A binder for this site has to cover exposed aromatic and aliphatic side chains while also accommodating the charged groups around them, which are costly to strip of water unless they find a partner. The target is an anticodon-binding domain-containing protein, possibly just one domain of it, and the binder is a helical minibinder of 85 residues.

Target sequence: MRKGKKAMFPLWLSPTQIRLIPVSEHFVDYAWEILDKIEEADIRVDLDDRDISMGKKIREAEKEWIPYIAVIGKEEKETGELAVRIRETGGRNNMGLDELIAEINEKTMGLPKKPLPLPKMLSKRAKFV

Starting binder: HSSRMKELMEAFDYAAKALKNGENYKEALAEVKKLYKKIFGDPKEKKKLKDEIMEIVGDEEEAENVLKIIRRALEFLIEMLEENQ

Predicted starting complex, target first:
Amino acid sequence: MRKGKKAMFPLWLSPTQIRLIPVSEHFVDYAWEILDKIEEADIRVDLDDRDISMGKKIREAEKEWIPYIAVIGKEEKETGELAVRIRETGGRNNMGLDELIAEINEKTMGLPKKPLPLPKMLSKRAKFV
Amino acid sequence: HSSRMKELMEAFDYAAKALKNGENYKEALAEVKKLYKKIFGDPKEKKKLKDEIMEIVGDEEEAENVLKIIRRALEFLIEMLEENQ
């Protein structure tokens, strides 16, 4: 694990590479559409579809060391962009979906890829604990 | 303090090189399996690793999450290296 300014797990080994966080249940179906597109690129993605606050979803994702947290609300659905929190830099960027996919593919180039080892919907994970 | 974390980072780096270069799969697999059993096959060793993580993150929930991620990463590496045997 890295000890720079913010500890992180190697991106290619992270079980989830992108966590999608809809700000409310009204955006879960749209987040699912984004999830399908990300999976087509062989990137490990999950979706926090739980009925809890956006702030709690983000805080828990950060405590799981999720490398890319993509928040999806009204503005994001209207623009087609994602509000992305990046663990490696500590930064927050608005990014197009293709731009996010390209960044992850560049950083994982030449390394093996495997499917997400967990259910993609976080609401279903509570049954596995 | 960080001897288990250092072992893990070295193993991750070695496995990454083996997978990228297409060589040393058996040696890398043996190292990863040995480390996995050492840490997760012994509650005392698992606790030492968790204590090391706690010194870094200072949060119980976060330390448990990091420990789970480490276990899954080692399992991923074992699977990937075995597929290349």
């Amino acid at each position: 694990m890295r000890k720079g300014k913010k500890a992180m797990f190697p991106l290619w080994l992270s079980p989830t590479q992108i966590r999608l966080i809809p700000v409310s249940e009204h955006f879960v179906d749209y987040a699912w559409e984004i999830l399908d597109k990300i999976e087509e690129a062989d990137i490990r993605v999950d979706l926090d579809d739980r009925d809890i606050s956006m702030g709690k979803k983000i805080r828990e994702a950060e405590k799981e060391w999720i490398p890319y947290i993509a928040v999806i609300g009204k503005e994001e659905k209207e623009t087609g962009e994602l509000a992305v929190r990046i663990r490696e830099t500590g930064g927050r960027n608005n990014m197009g979906l293709d731009e996010l996919i390209a960044e992850i593919n560049e950083k994982t180039m030449g390394l093996p890829k495997k499917p997400l080892p967990l259910p993609k919907m976080l609401s279903k994970r509570a049954k596995f604990v | 303090h960080s001897s288990r974390m250092k072992e893990l980072m070295e193993a991750f780096d070695y496995a990454a090189k083996a997978l990228k270069n297409g060589e040393n799969y058996k040696e890398a697999l043996a190292e990863v399996k040995k480390l996995y059993k050492k840490i997760f096959g012994d509650p005392k060793e698992k606790k030492k690793l968790k204590d090391e993580i706690m010194e870094i993150v200072g949060d119980e929930e976060e330390a448990e999450n990091v420990l789970k991620i480490i276990r899954r990463a080692l399992e991923f590496l074992i699977e990937m290296l075995e597929e290349n045997q």

All structures and effects described here come from a structural model, so they are plausible predictions that no measurement has confirmed.

At the start, binder helix 1 lies against target F9, W12, L13, L111 and P112, while helix 4 runs from target K63 and W65 across to K114. Each mutant is made from the incumbent, the best design so far, and is compared with it. Substitutions are always in the binder.

## Mutant 1

Q: What do A16M, I70F and E83Q do together?

A: Predicted affinity decreases, and the starting design remains the incumbent. Binder M16 still meets target W12, and F70 still meets target F9, so the larger side chains find no new partners. Neutral Q83 gives up the salt bridge to target K114. That is a plausible cost, though the three effects cannot be separated.

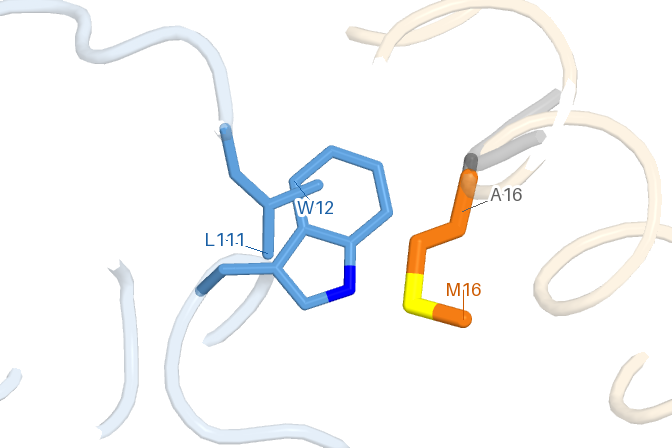
A16M beside target W12 and L111, with the old side chain in gray, the new one in orange and target residues in blue. Here and below, any dashes link polar atoms that lie close in one sampled model; the description keeps to bonds found in a majority of the models.

## Mutant 2

Q: How does A73I, in helix 4, fare?

A: It is predicted to stabilize the complex. Alanine only grazes target L13, whereas isoleucine rests against both target F9 and L13, probably filling space over this hydrophobic patch. A73I is carried forward.

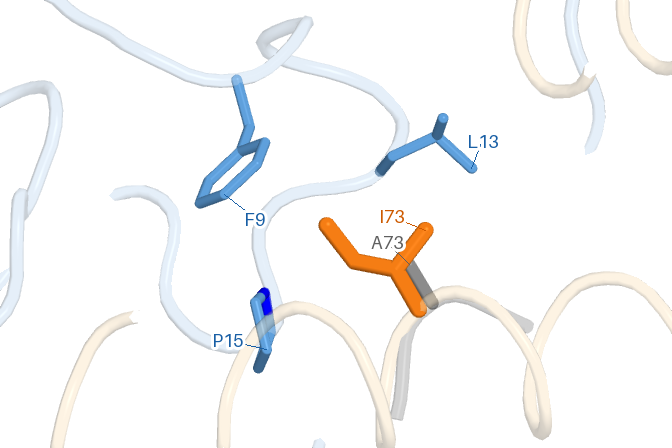
A73I with target F9, L13 and P15.

## Mutant 3

Q: What happens with A16I, in helix 1?

A: This substitution is predicted to diminish binding and is dropped. Isoleucine keeps alanine's contact with target W12 and adds target L13, so the contacts do not explain the result. Its branch close to the backbone may fit poorly here.

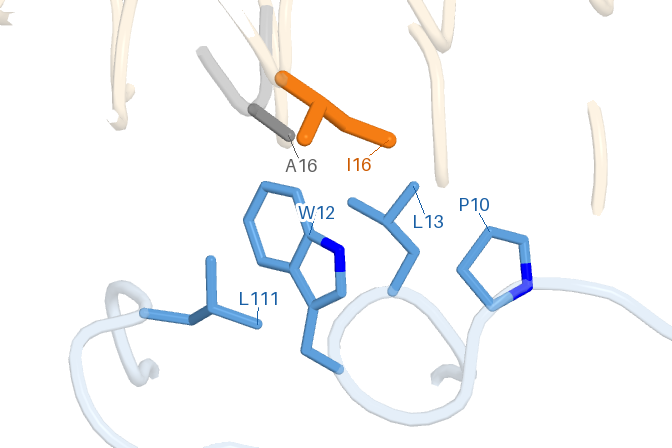
A16I with target P10, W12, L13 and L111.

## Mutant 4

Q: What happens with A16R at the same position?

A: Predicted affinity increases. Arginine keeps target W12 and extends to target L111. Elsewhere, binder E79 settles against target K114, and binder F12 leaves target F9. A long chain, unbranched near the backbone, may lie along the nonpolar surface while its charged tip stays hydrated. The incumbent now carries A16R and A73I.

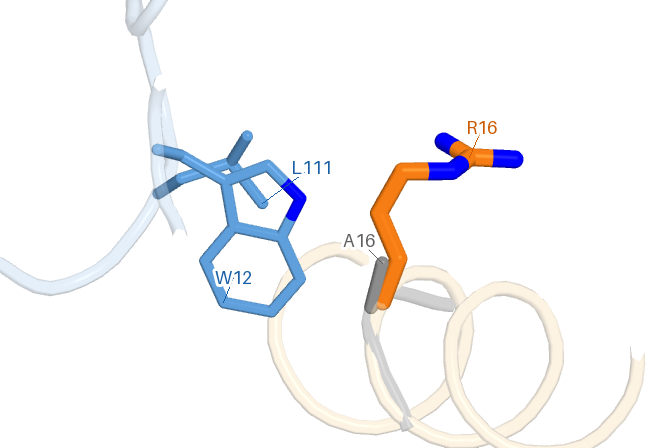
A16R with target W12 and L111.

## Mutant 5

Q: What is the effect of L77F, in helix 4?

A: It is predicted to destabilize the complex substantially and is discarded. Phenylalanine contacts target W12 and L13, as leucine does, but the surroundings shift. Binder L19, K20 and I69 lose target W12, L111 and E64, respectively, while binder E61 and F76 gain packing against target K63 and L13. The rigid ring may be too bulky to let the helices sit as before.

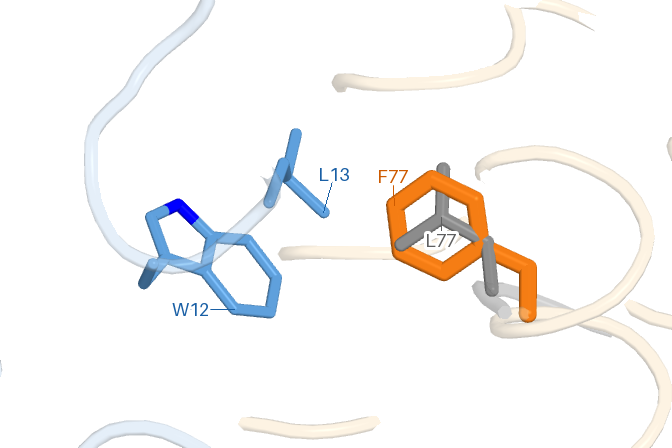
L77F with target W12 and L13.

## Mutant 6

Q: How does E62V, early in binder helix 4, affect the complex?

A: Predicted affinity decreases sharply, so the incumbent stands. The glutamate lies against target K63 and W65 and hydrogen-bonds to W65, whereas valine retains only K63. Binder D59 also loses its salt bridge to target K63, and binder N65 its hydrogen bond to that residue's backbone. Although binder E61 moves away from the like-charged target E60, the glutamate at 62 appears to anchor a polar network that matters more.

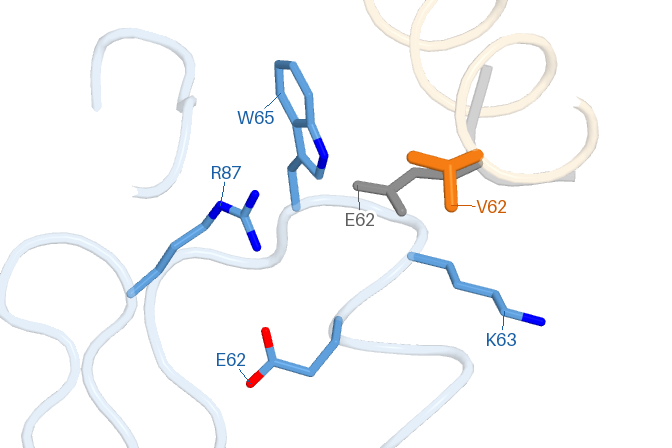
Binder E62V with the target's E62, K63, W65 and R87.

## Mutant 7

Q: What does F12M do in helix 1?

A: Predicted affinity is essentially unchanged, and the incumbent keeps F12. Methionine covers target P10 and L13 just as phenylalanine does, suggesting that a sizeable nonpolar side chain serves here with or without a ring.

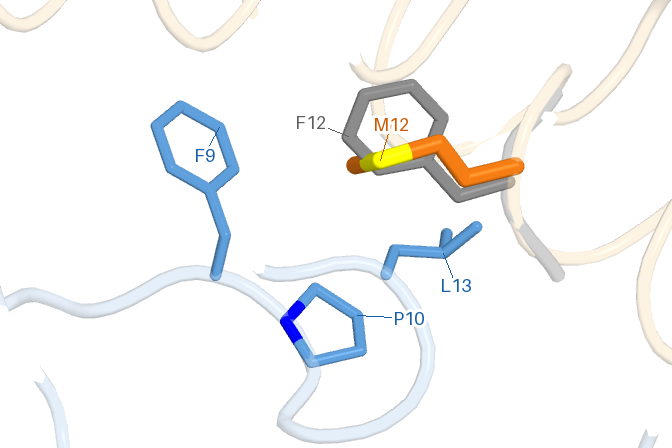
F12M with target F9, P10 and L13.

## Mutant 8

Q: What does K6N do in the same helix?

A: It makes no appreciable difference to predicted binding and is not adopted. Neither lysine nor asparagine keeps a lasting contact with the target, which probably explains why the charge is dispensable.

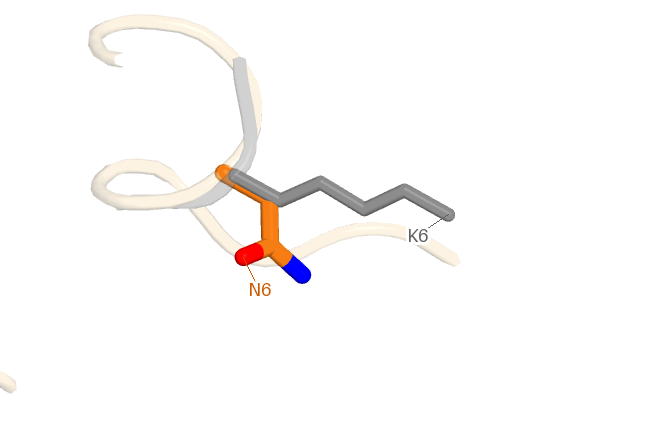
K6N, with no target residue near enough to be drawn.

## Mutant 9

Q: How do V66E, K68L and F76N, all in helix 4, fare together?

A: They are predicted to diminish binding greatly, and none is kept. Binder V66 sits against target F9 and W65, but glutamate merely brushes target F9 and E64. Leucine at 68 loses lysine's hydrogen bond to the backbone of target F128 and its contact with target V129. Binder F76 spans target P15, R44, K114 and P117, of which asparagine retains only K114. The salt bridge from binder D59 to target K63 also breaks. Putting polar groups in packing positions is a likely cause, but no substitution is isolated.

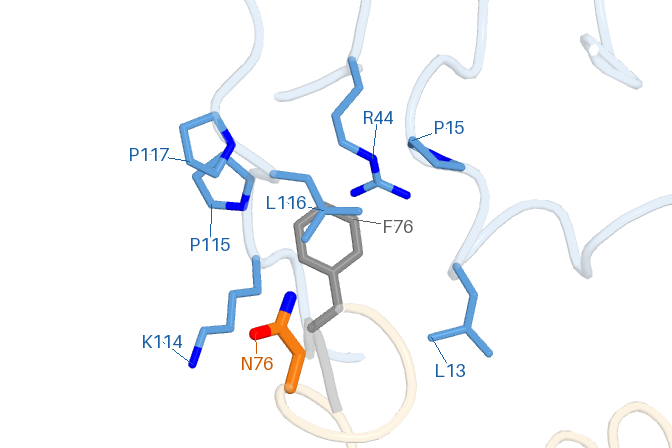
F76N with nearby target residues, including P15, R44, K114 and P117.

## Mutant 10

Q: What follows from K20L, in helix 1?

A: Predicted affinity holds about level, and K20 stays. Leucine preserves the contact with target L111 and adds target G110. Extra nonpolar surface seems to earn little here.

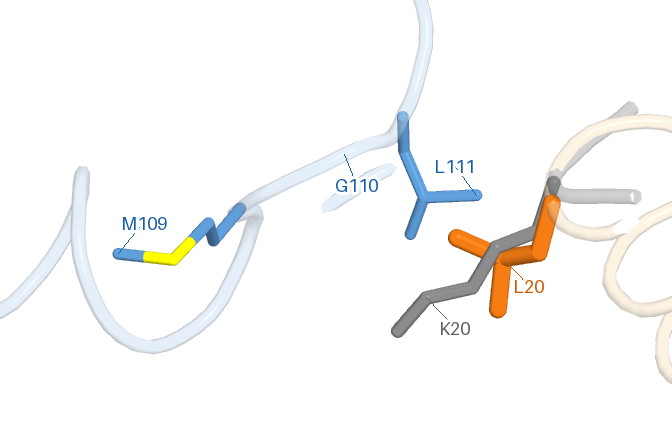
K20L with target M109, G110 and L111.

## Mutant 11

Q: What follows from K20G?

A: The complex is predicted to be destabilized, so the incumbent is retained. Glycine loses target L111 and only skims target G110. The cost could come from the missing contact or from glycine's flexibility, which tends to weaken helices.

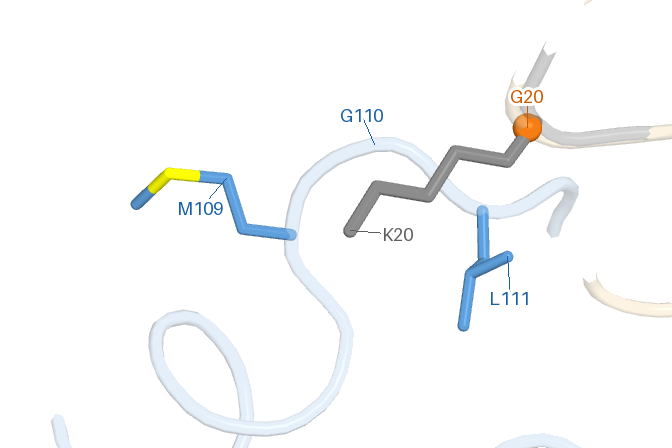
K20G with target M109, G110 and L111.

## Mutant 12

Q: What is the combined effect of F12L in helix 1 with L77V and E79L in helix 4?

A: Predicted affinity decreases by a wide margin, and the set is rejected. Binder L12 keeps target L13 but loses target P10. The shorter V77 loses target W12 and scarcely reaches target L13. Binder L79 trades a salt bridge to target K114 for contact with target P117. Binder R72 also comes away from target P15 and L118, and binder E62 stops packing against target W65. Thinner hydrophobic coverage and the lost charge pair may both contribute.

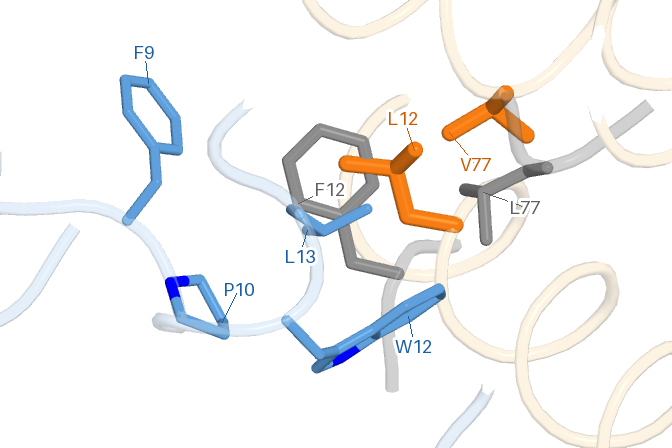
F12L and L77V with target F9, P10, W12 and L13.

## Mutant 13

Q: What is the combined effect of M9F and L19F in helix 1 with I56F in helix 3?

A: Together they are predicted to boost binding. Binder position 9, previously without a stable partner, now meets target M8 and F9. Binder F19 keeps leucine's contacts with target W12 and P112. Where I56 only grazes target A7, F56 lies against target A7 and W65, while neighboring binder V57 loses W65. The rings probably enlarge the buried nonpolar area, though none can be credited alone. All three join the incumbent.

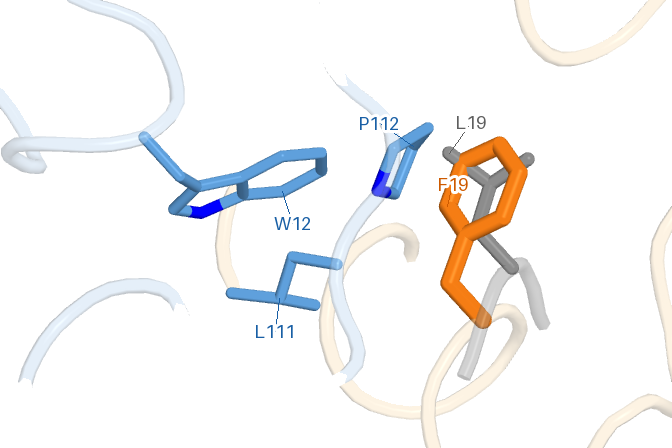
L19F with target W12, L111 and P112.

## Mutant 14

Q: How does the complex respond to D59Y, I73T and E83D?

A: A large destabilization is predicted, leaving the incumbent in place. In the loop before helix 4, tyrosine cannot replace aspartate's salt bridge to target K63, and binder E61 loses its own bridge to that lysine. The smaller, more polar T73 keeps target L13 but loses target F9. Binder D83 still pairs with target K114, so the other two substitutions are the likelier causes.

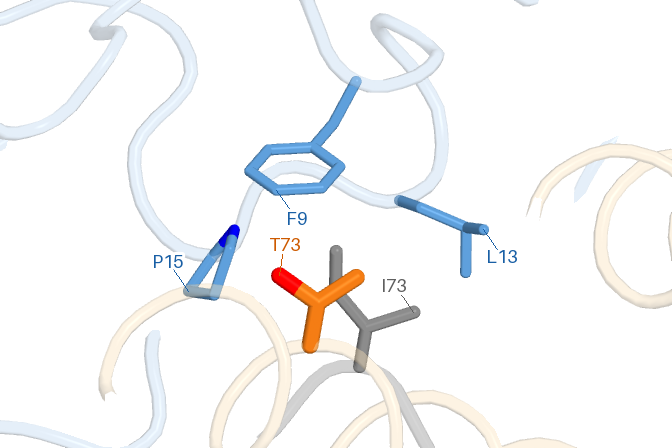
I73T with target F9, L13 and P15.

## Mutant 15

Q: What does E79D do in helix 4?

A: Predicted binding stays much the same, and E79 is retained. The shorter aspartate loses the salt bridge to target K114 and hardly reaches it. Binder E83 pairs with the same lysine in the incumbent, which may make the bridge from 79 expendable.

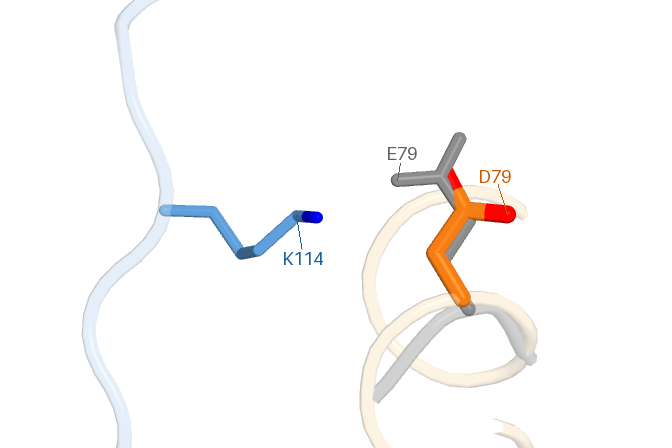
E79D with target K114.

## Mutant 16

Q: How do K20W in helix 1 and E61K and N65Q in helix 4 fare?

A: Predicted affinity decreases steeply, and none is carried forward. In the incumbent, K20 touches target L111 and hydrogen-bonds to the backbone of target M109; tryptophan contacts target G110 instead. Reversing the charge at 61 ends the repulsion from target E60 but forfeits the salt bridge to target K63. Binder Q65 keeps target E64 yet loses the hydrogen bond to the target K63 backbone. Binder V66 and F76 lose some packing too. Disruption around target K63 is a reasonable but unproven explanation.

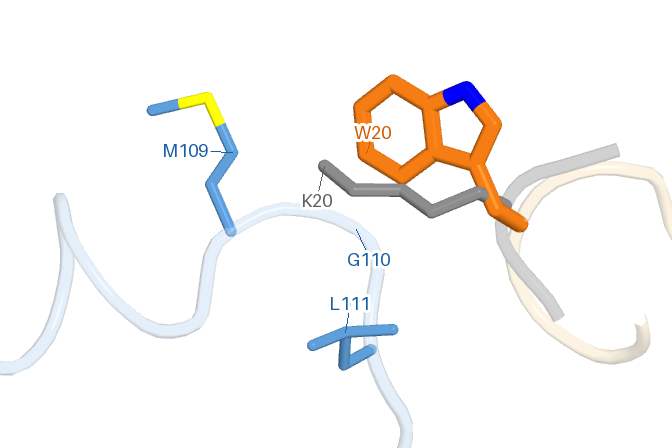
K20W with target M109, G110 and L111.

## Mutant 17

Q: What is the effect of K20A?

A: Predicted affinity is about the same, and the incumbent stays. Alanine gives up lysine's contacts with target M109 and L111 at no evident cost. Since lysine, leucine and alanine all suit helices, the earlier penalty for glycine more likely reflects backbone flexibility than lost contact.

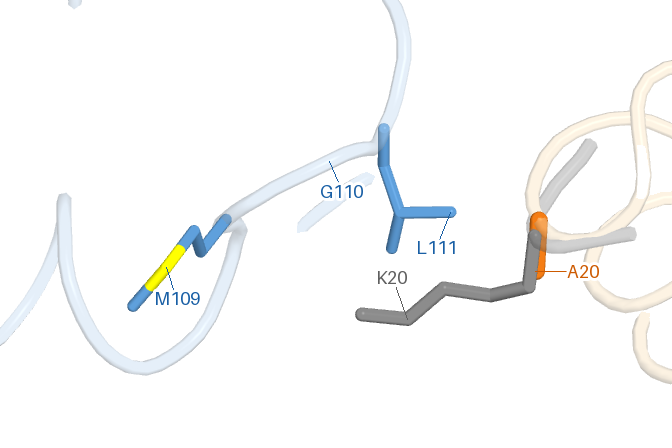
K20A with target M109, G110 and L111.

## What the target wants

The best design is mutant 13, which carries M9F, A16R, L19F, I56F and A73I and is predicted to bind far better than the starting design.

Final binder: HSSRMKELFEAFDYARKAFKNGENYKEALAEVKKLYKKIFGDPKEKKKLKDEIMEFVGDEEEAENVLKIIRRILEFLIEMLEENQ

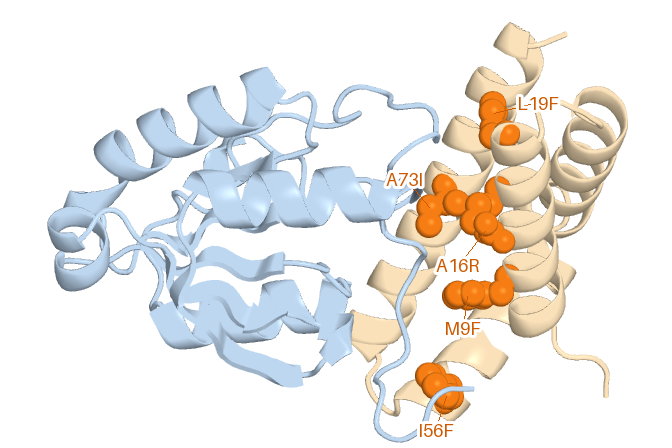
The whole final complex, with the target in pale blue, the binder in pale orange and side chains that differ from the start as orange spheres.

The predictions favor closely fitted nonpolar coverage of target F9, W12 and L13. Single substitutions support isoleucine over alanine at binder position 73, leucine over phenylalanine at 77, and arginine over alanine or isoleucine at 16. Position 12 accepts phenylalanine or methionine. Phenylalanines at 9, 19 and 56 are favored as a group, and the case for keeping binder V66 and F76 likewise rests on combined substitutions.

Around target K63 and W65, the predictions favor an intact polar network, most clearly binder E62 and probably D59, E61 and N65. An acidic partner for target K114 also seems useful, although the bridge from position 79 can be spared. Binder position 6 tolerates asparagine, and 20 tolerates leucine or alanine.

The changes to avoid, by these predictions, are glycine at 20, an aromatic ring at 77, branching near the backbone at 16, valine at 62, and combinations that put polar side chains on the hydrophobic face of helix 4 or strip target K63 of its partners.